# Mutating a minibinder against an IrrE N-terminal-like domain-containing protein

The target was an IrrE N-terminal-like domain-containing protein from Peptococcaceae.

Target sequence: MNIAIKKALAVLENYGLLSCVLTFRQIQSILDSENIIFNNFSFNGRLKERYISTGDGISIITINGDAETQDAKHLTAHALGHHFLHKGNYAYIDNIVLDKHENQAEDFAAILLVPPLALSKSKPSTTIELTELFEIPLHLAERRLKIFEMHGL

Starting minibinder sequence: METRRRKRIKKRIKRRLTRLFQRAKRRAFAAFNSTDDDGDDDGDDVIEAALDEIEFFQFIIKQYA

The predicted pose of the binder on its target:
């Protein structure tokens, strides 16, 4: 089990969210507790998100302001992956091949937004049902189910 | 009222954002000046991302004026 999955489980446990379908308000509570400043910005192209660690225990997450709920949850959880795993300075660009750190952030987001106990309780029949139950994009639901297949989570 | 600590933190945040902005400007300049043989579509995406970064940094730095 990779470090991104382990970290996401630890965060869920720390916040008492292992059996929850996370709402954006619950995600905002994590942001506040982690001293993360949250912004929206209307990016014009495929750049959808920036994560920046400022070096004084404060970080900044900015996501595309035109994002619908499922995309806003995904982008914010992906940036939280960088916060908990990497820090530094990261950009999420839509429709590119992901490097190692971006893949880790995606694994983190998949577990955070679809916690193991919530997944086992809901038992979705299809990938599309998973997207609807957890309000996440299809590609993240596909990634989440692959994690379940590989690790039993 | 801002505290002395908060003013120092805002100044450090602005300084870091300004350094990242200068790097984004250099990347944008390089993208505009490169000859792209490997794929015209790749070149357009690089330029588009660079412009988005410039606009983002202008926006975010303004929050810490």
């Amino acid at each position: 089990m990779n470090i991104a999955i382990k970290k996401a489980l630890a965060v869920l446990e720390n916040y008492g969210l292992l059996s929850c379908v996370l709402t954006f308000r619950q995600i905002q509570s994590i942001l506040d507790s982690e001293n993360i400043i949250f912004n929206n910005f209307s990016f014009n192209g495929r750049l959808k998100e920036r994560y920046i660690s400022t070096g004084d225990g404060i970080s900044i997450i900015t996501i595309n302001g035109d994002a619908e709920t499922q995309d806003a949850k995904h982008l914010t959880a992906h940036a939280l992956g960088h916060h908990f795993l990497h820090k530094g300075n990261y950009a999420y660009i839509d429709n590119i091949v992901l490097d190692k750190h971006e893949n880790q952030a995606e694994d983190f987001a998949a577990i955070l937004l679809v916690p193991p106990l919530a997944l086992s309780k809901s038992k979705p029949s299809t990938t599309i049902e998973l997207t609807e139950l957890f309000e996440i994009p299809l590609h993240l639901a596909e990634r989440r189910l692959k994690i379940f297949e590989m690790h039993g989570l | 009222m801002e505290t002395r600590r908060r003013k120092r933190i805002k100044k450090r945040i602005k300084r870091r954002l300004t350094r990242l902005f200068q790097r984004a400007k250099r990347r944008a300049f390089a993208a505009f000046n490169s000859t792209d043989d490997d794929g015209d579509d790749d070149g357009d995406d690089v330029i588009e991302a660079a412009l988005d970064e410039i606009e983002f940094f202008q926006f975010i730095i303004k929050q810490y004026a």

All structures and changes in binding were computational predictions, and none was confirmed by measurement.

## I9R and F59Y

Together, the binder mutations I9R and F59Y were predicted to weaken affinity. In the starting design, which served as the first template, Ile9 on helix 1 grazed target Ile58, and Phe59 on helix 2 lay against target Phe41. The variant added a charge at one site and a hydroxyl at the other, but it could not be placed reliably on the target, and neither mutation could be blamed individually. Both were discarded.

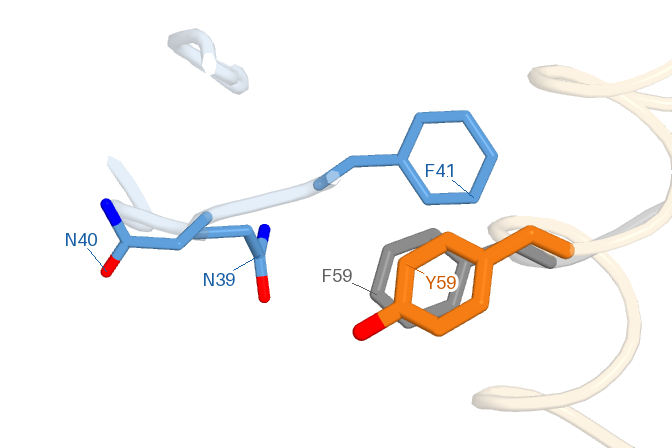
F59Y beside target Asn39, Asn40 and Phe41, with the old side chain in gray, the new one in orange and target residues in blue. These views use one predicted model apiece and draw its polar contacts as dashes; only those that persist from model to model count as bonds in the text.

## R16A

With R16A installed, the design was modelled as an inferior binder. Arg16 on helix 1 had hydrogen-bonded to the backbone of target Ser53 and rested against target Thr54. An alanine side chain cannot donate that bond, which may have mattered in this template, although no dependable complex emerged to show it. Arg16 was retained.

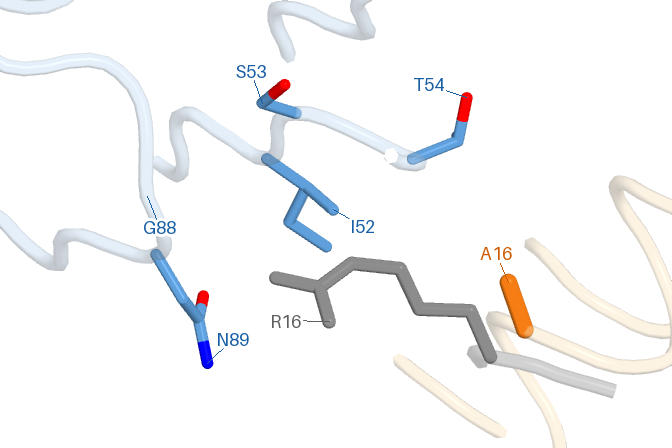
R16A near target Ile52, Ser53 and Thr54.

## E53A

Predicted binding under E53A was severely impaired. Glu53 on helix 2 had formed a salt bridge with Arg50 on a target strand, whereas the alanine variant had no well-defined binding mode. Removing the countercharge to this arginine was the likely cause, and the mutation was rejected.

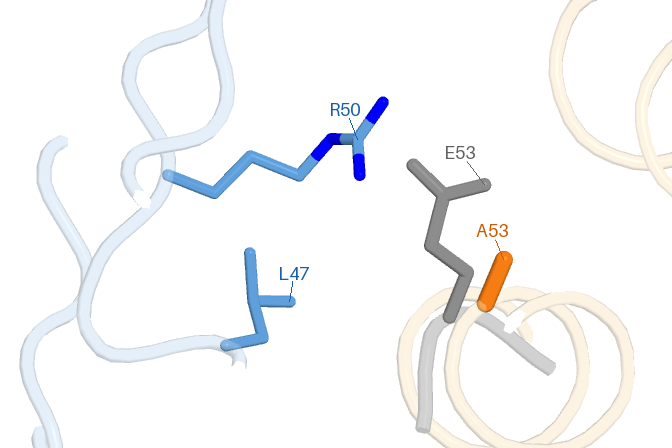
E53A with target Leu47 and Arg50.

## L20T and Y64F

The pairing of L20T and Y64F seemed, in the prediction, to hurt binding. Leu20 on helix 1 had contacted target Ile52 and Asn89, while Tyr64 on helix 2 leaned on target Ile60. Threonine offers less nonpolar surface than leucine and suits helices less well, and phenylalanine lacks the tyrosine hydroxyl. The complex was uncertain and the effects could not be separated, so neither explanation took precedence. The template stayed unchanged.

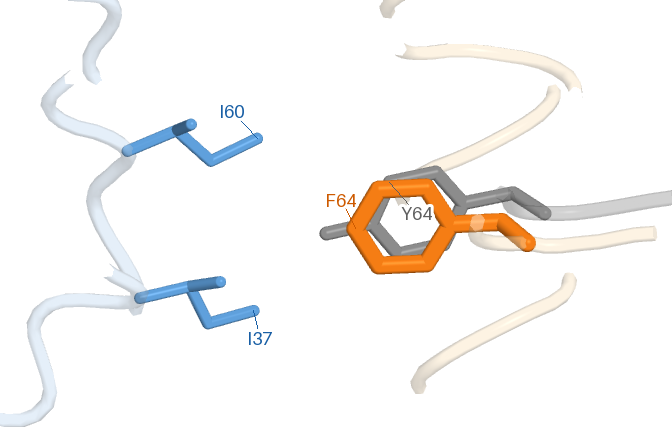
Y64F near target Ile37 and Ile60.

## F57L

Swapping in F57L produced a far weaker predicted binder. Phe57 on helix 2 had sat against the target strand residues Arg50 and Ile52, but with leucine no trustworthy arrangement was found. Since leucine is also hydrophobic, the site appeared to need the reach or flat face of the ring. Phe57 was kept.

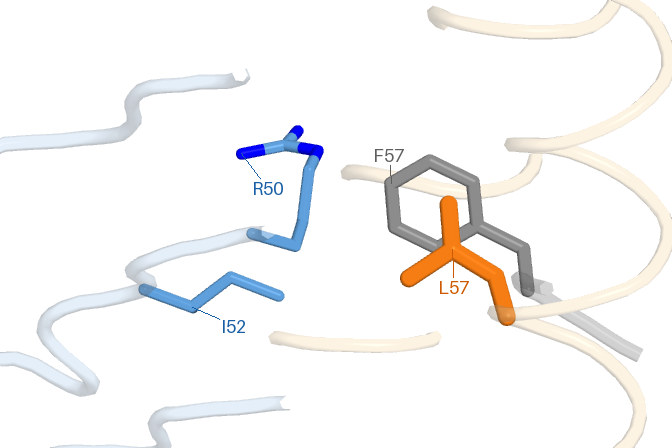
F57L beside target Arg50 and Ile52.

## E55Y

E55Y improved the computed affinity. Glu55 on helix 2 had lain against target Phe41 and hydrogen-bonded to target Asn44. Tyrosine only brushed Phe41, and binder Phe57 also lost its packing with target Arg50, so the contacts did not explain the gain. Removing a charge from a very acidic helix may have helped. This variant became the template.

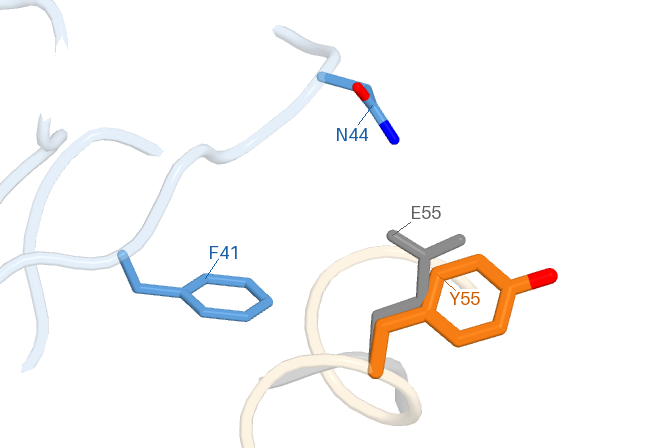
E55Y with target Phe41 and Asn44.

## L20E

With L20E in place, the design was expected to be an inferior binder. Glutamate made a hydrogen bond to target Asn89 but gave up the packing of Leu20 against target Ile52 and Asn89. That bond probably could not repay the lost hydrophobic contact and the cost of partly burying a charge. Leucine remained.

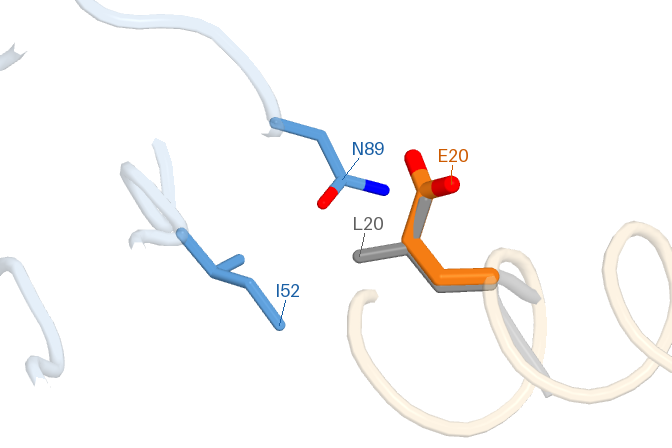
L20E beside target Ile52 and Asn89.

## Y55L

Modelled binding under Y55L was essentially preserved. Tyr55 had skimmed target Phe41, and leucine made similarly faint contact with target Phe41 and Asn44. An aromatic ring therefore seemed unnecessary here, consistent with the earlier gain having come from the removal of glutamate. The template kept Tyr55.

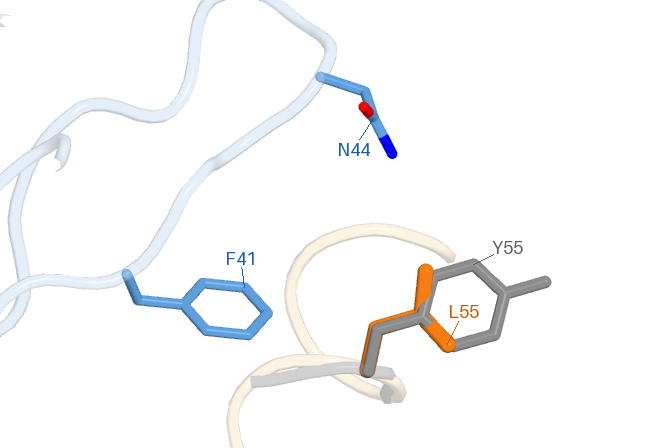
Y55L near target Phe41 and Asn44.

## F59W

According to the calculation, F59W seemed to help binding. Phe59 had engaged only target Phe41, whereas tryptophan kept that contact and extended to target Asn39. The larger indole ring plausibly covered more of this strand, where alternating side chains point to the same face. F59W joined E55Y in the template.

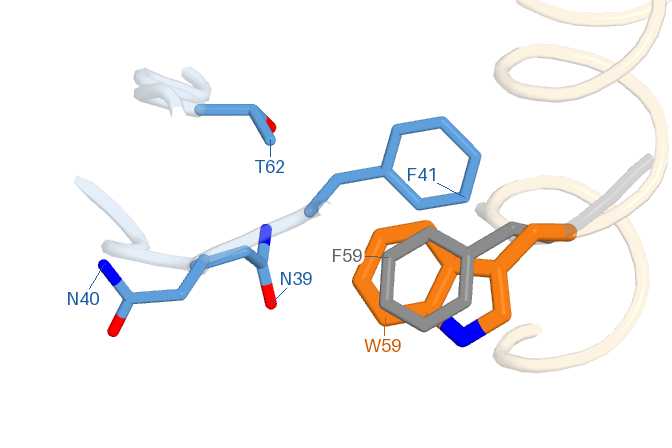
F59W with target Asn39, Asn40, Phe41 and Thr62.

## R16P

Introducing R16P left a weaker binder in the model. Proline still touched target Thr54, but the hydrogen bond to the backbone of target Ser53 disappeared. Proline also lacks the amide hydrogen needed within a helix, so strain in helix 1 may have mattered more than the missing contact. The mutation was dropped.

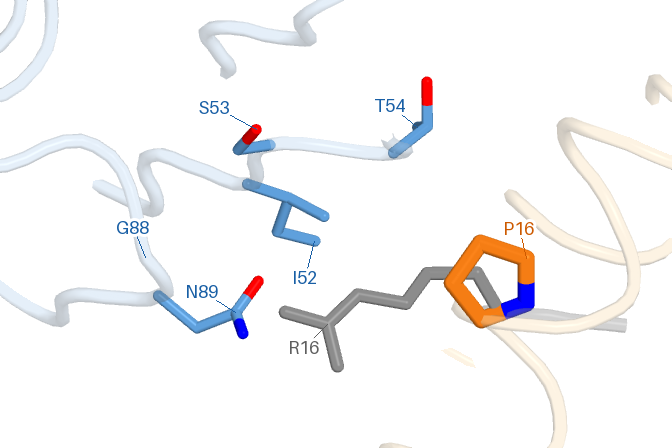
R16P beside target Ile52, Ser53 and Thr54.

## L17F and D52F

Combining L17F and D52F sharply weakened predicted affinity. Leu17 on helix 1 had nestled against target Ile52 and Ile60. Asp52 on helix 2 had contacted the target loop at Phe43, Asn44 and Leu47, hydrogen-bonding to the backbone of Asn44 and Gly45. No credible complex was obtained for the variant. Either bulky ring could have crowded its site, and neither was carried forward.

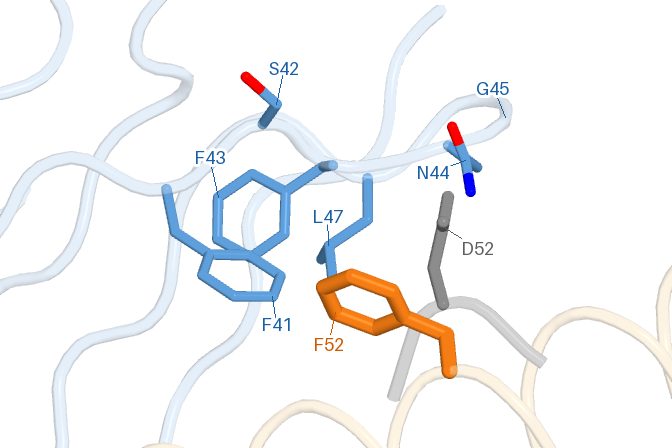
D52F alongside target Phe43, Asn44, Gly45 and Leu47.

## I60L

Carrying I60L, the design was computed to be a roughly equivalent binder. In this template, the binder's Ile60 on helix 2 only grazed target Asn39. Leucine instead settled against the target's own Ile60, while binder Phe56 lost its packing with target Ile52. One hydrophobic contact appeared to have been traded for another, and the template was left alone.

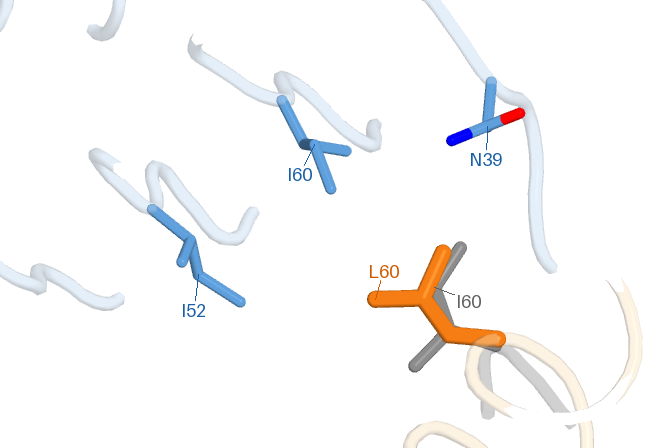
Binder mutation I60L near target Asn39, Ile52 and Ile60.

## D52N

Under D52N, predicted binding was greatly impaired. Asparagine still touched target Asn44 and Leu47 and bonded to the Asn44 backbone, but it lost the hydrogen bond to target Gly45 and the packing with target Phe43. A carboxylate can accept hydrogen bonds from backbone amides through both oxygens, whereas asparagine replaces one oxygen with a donor. A mismatched polar group against the loop may thus have been costly. Asp52 stayed.

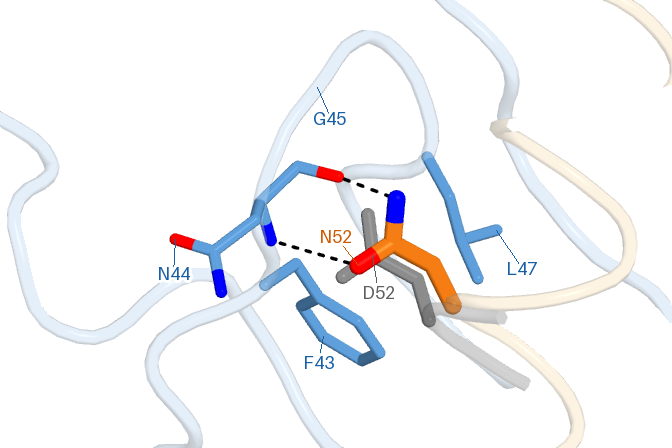
D52N with target Phe43, Asn44, Gly45 and Leu47.

## A49I and E53D

In the prediction, A49I with E53D appeared to help binding. Ala49 on helix 2 had scarcely reached target Leu47, while isoleucine fitted against target Arg46 and Ile93. Asp53, although shorter than glutamate, maintained the contact with target Leu47 and the salt bridge with target Arg50. Binder Asp52 also gained a hydrogen bond to target Asn44. Extra nonpolar packing beside a conserved charge pair was a reasonable explanation, but neither mutation was tested alone. Both entered the template.

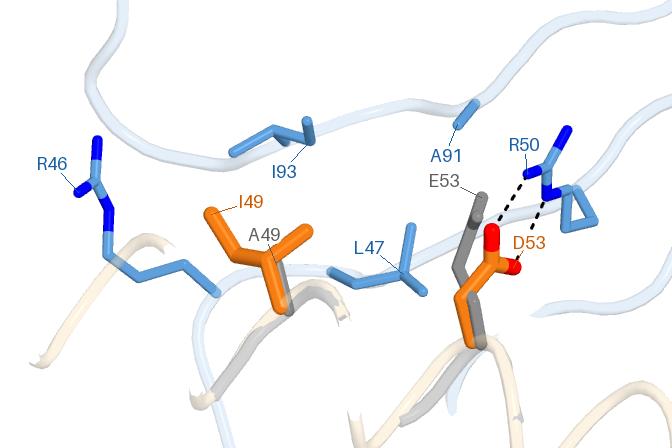
A49I and E53D among target Arg46, Leu47, Arg50 and Ile93.

## R16A and D52V

With R16A and D52V swapped in, the variant was predicted to bind much like the template. Ala16 lost the bond to the backbone of target Ser53 but lay against target Thr54. Val52 kept only the contact with target Phe43, giving up aspartate's hydrogen bonds to the loop, and binder Glu48 parted from target Gly45. The contacts did not explain this tolerance, particularly since R16A had been unfavorable in the starting design. The pair was not adopted.

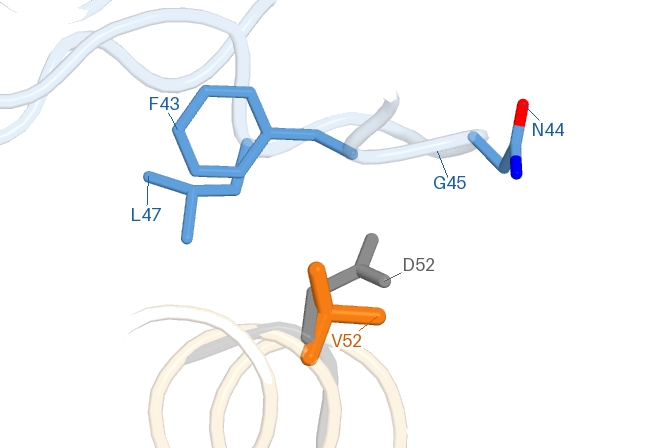
D52V, from the paired variant, beside target Phe43, Asn44, Gly45 and Leu47.

## D52V

D52V alone left the computed affinity about as it was. Valine again rested on target Phe43 without the loop hydrogen bonds, and binder Glu48 again lost target Gly45. A compact nonpolar residue might have avoided both the polar mismatch of asparagine and the bulk of phenylalanine. Comparison with the preceding variant also suggested that R16A cost little in this background. The template retained Asp52.

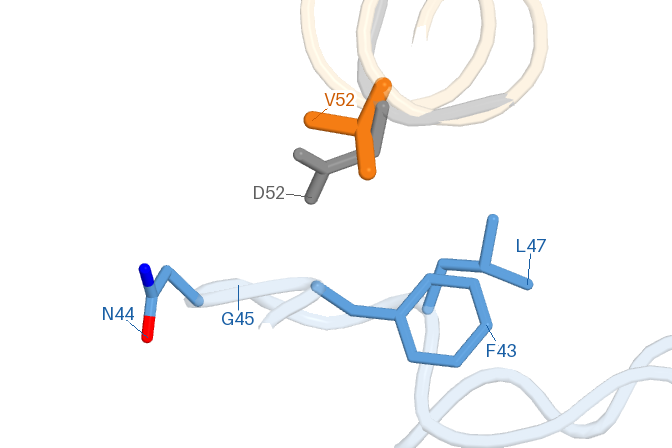
D52V alone, with target Phe43, Asn44, Gly45 and Leu47.

## I13Q

With I13Q installed, the design was predicted to be a poorer binder. Glutamine on helix 1 contacted target Thr54 and Ile58 just as isoleucine had, so the difference presumably lay in chemistry. Its amide would have to shed water against a largely nonpolar patch, with no new hydrogen bond in return. Ile13 was kept.

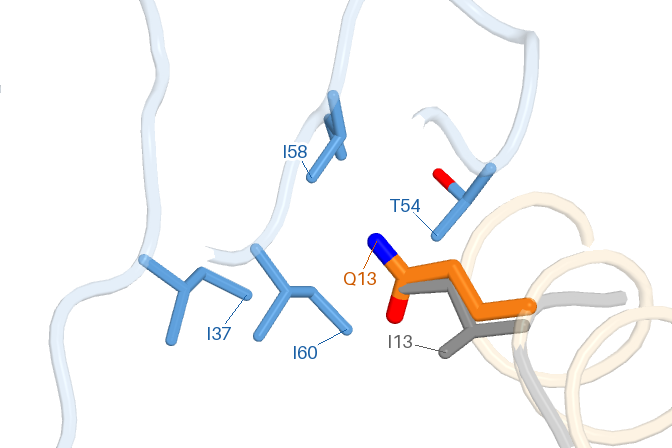
I13Q near target Ile37, Thr54, Ile58 and Ile60.

## The final design and the target's preferences

The best design carried A49I, E53D, E55Y and F59W. It was predicted to bind far better than the starting design, and its interface was modelled with confidence.

Final minibinder sequence: METRRRKRIKKRIKRRLTRLFQRAKRRAFAAFNSTDDDGDDDGDDVIEIALDDIYFFQWIIKQYA

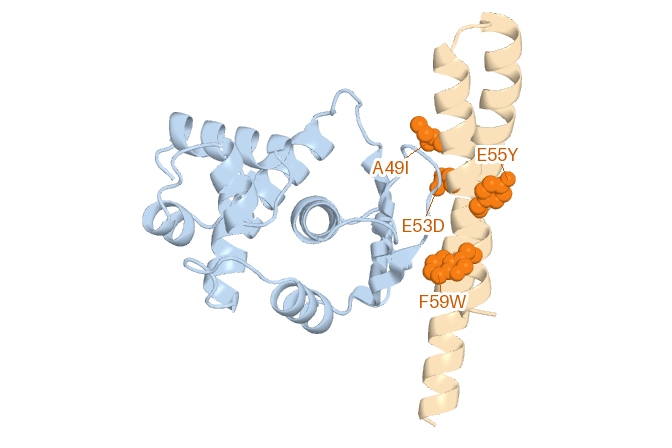
The final complex, with the target in pale blue, the binder in pale orange and the side chains that differ from the start as orange spheres.

The predictions favored hydrophobic coverage of the target's strands. On binder helix 1, Ile13 covered target Thr54 and Ile58, Leu17 covered target Ile52 and Ile60, and Leu20 met target Ile52 and Asn89. On helix 2, large aromatic residues were preferred: phenylalanine over leucine at position 57, against target Arg50 and Ile52, and tryptophan over phenylalanine at 59, against target Asn39 and Phe41. Binder Phe56 lay at the heart of this surface, though it was never varied.

Around the target's loop, the predictions favored an acid at binder position 53 to pair with target Arg50, best of all as aspartate accompanied by Ile49 against target Arg46 and Ile93. Binder position 52 accepted either a hydrogen-bonding aspartate or a compact valine, and position 55 did better with tyrosine or leucine than with glutamate. Salt bridges from binder Arg12 to target Asp56 and from binder Asp45 to target Arg46 were present but untested, while the value of binder Arg16 seemed to depend on the background.

The binder changes that the predictions disfavored were polar residues at 13 or 20, proline at 16, asparagine at 52, and loss of the acid at 53 or the ring at 57. Phenylalanines at 17 and 52 were also strongly disfavored, although they were examined only as a pair.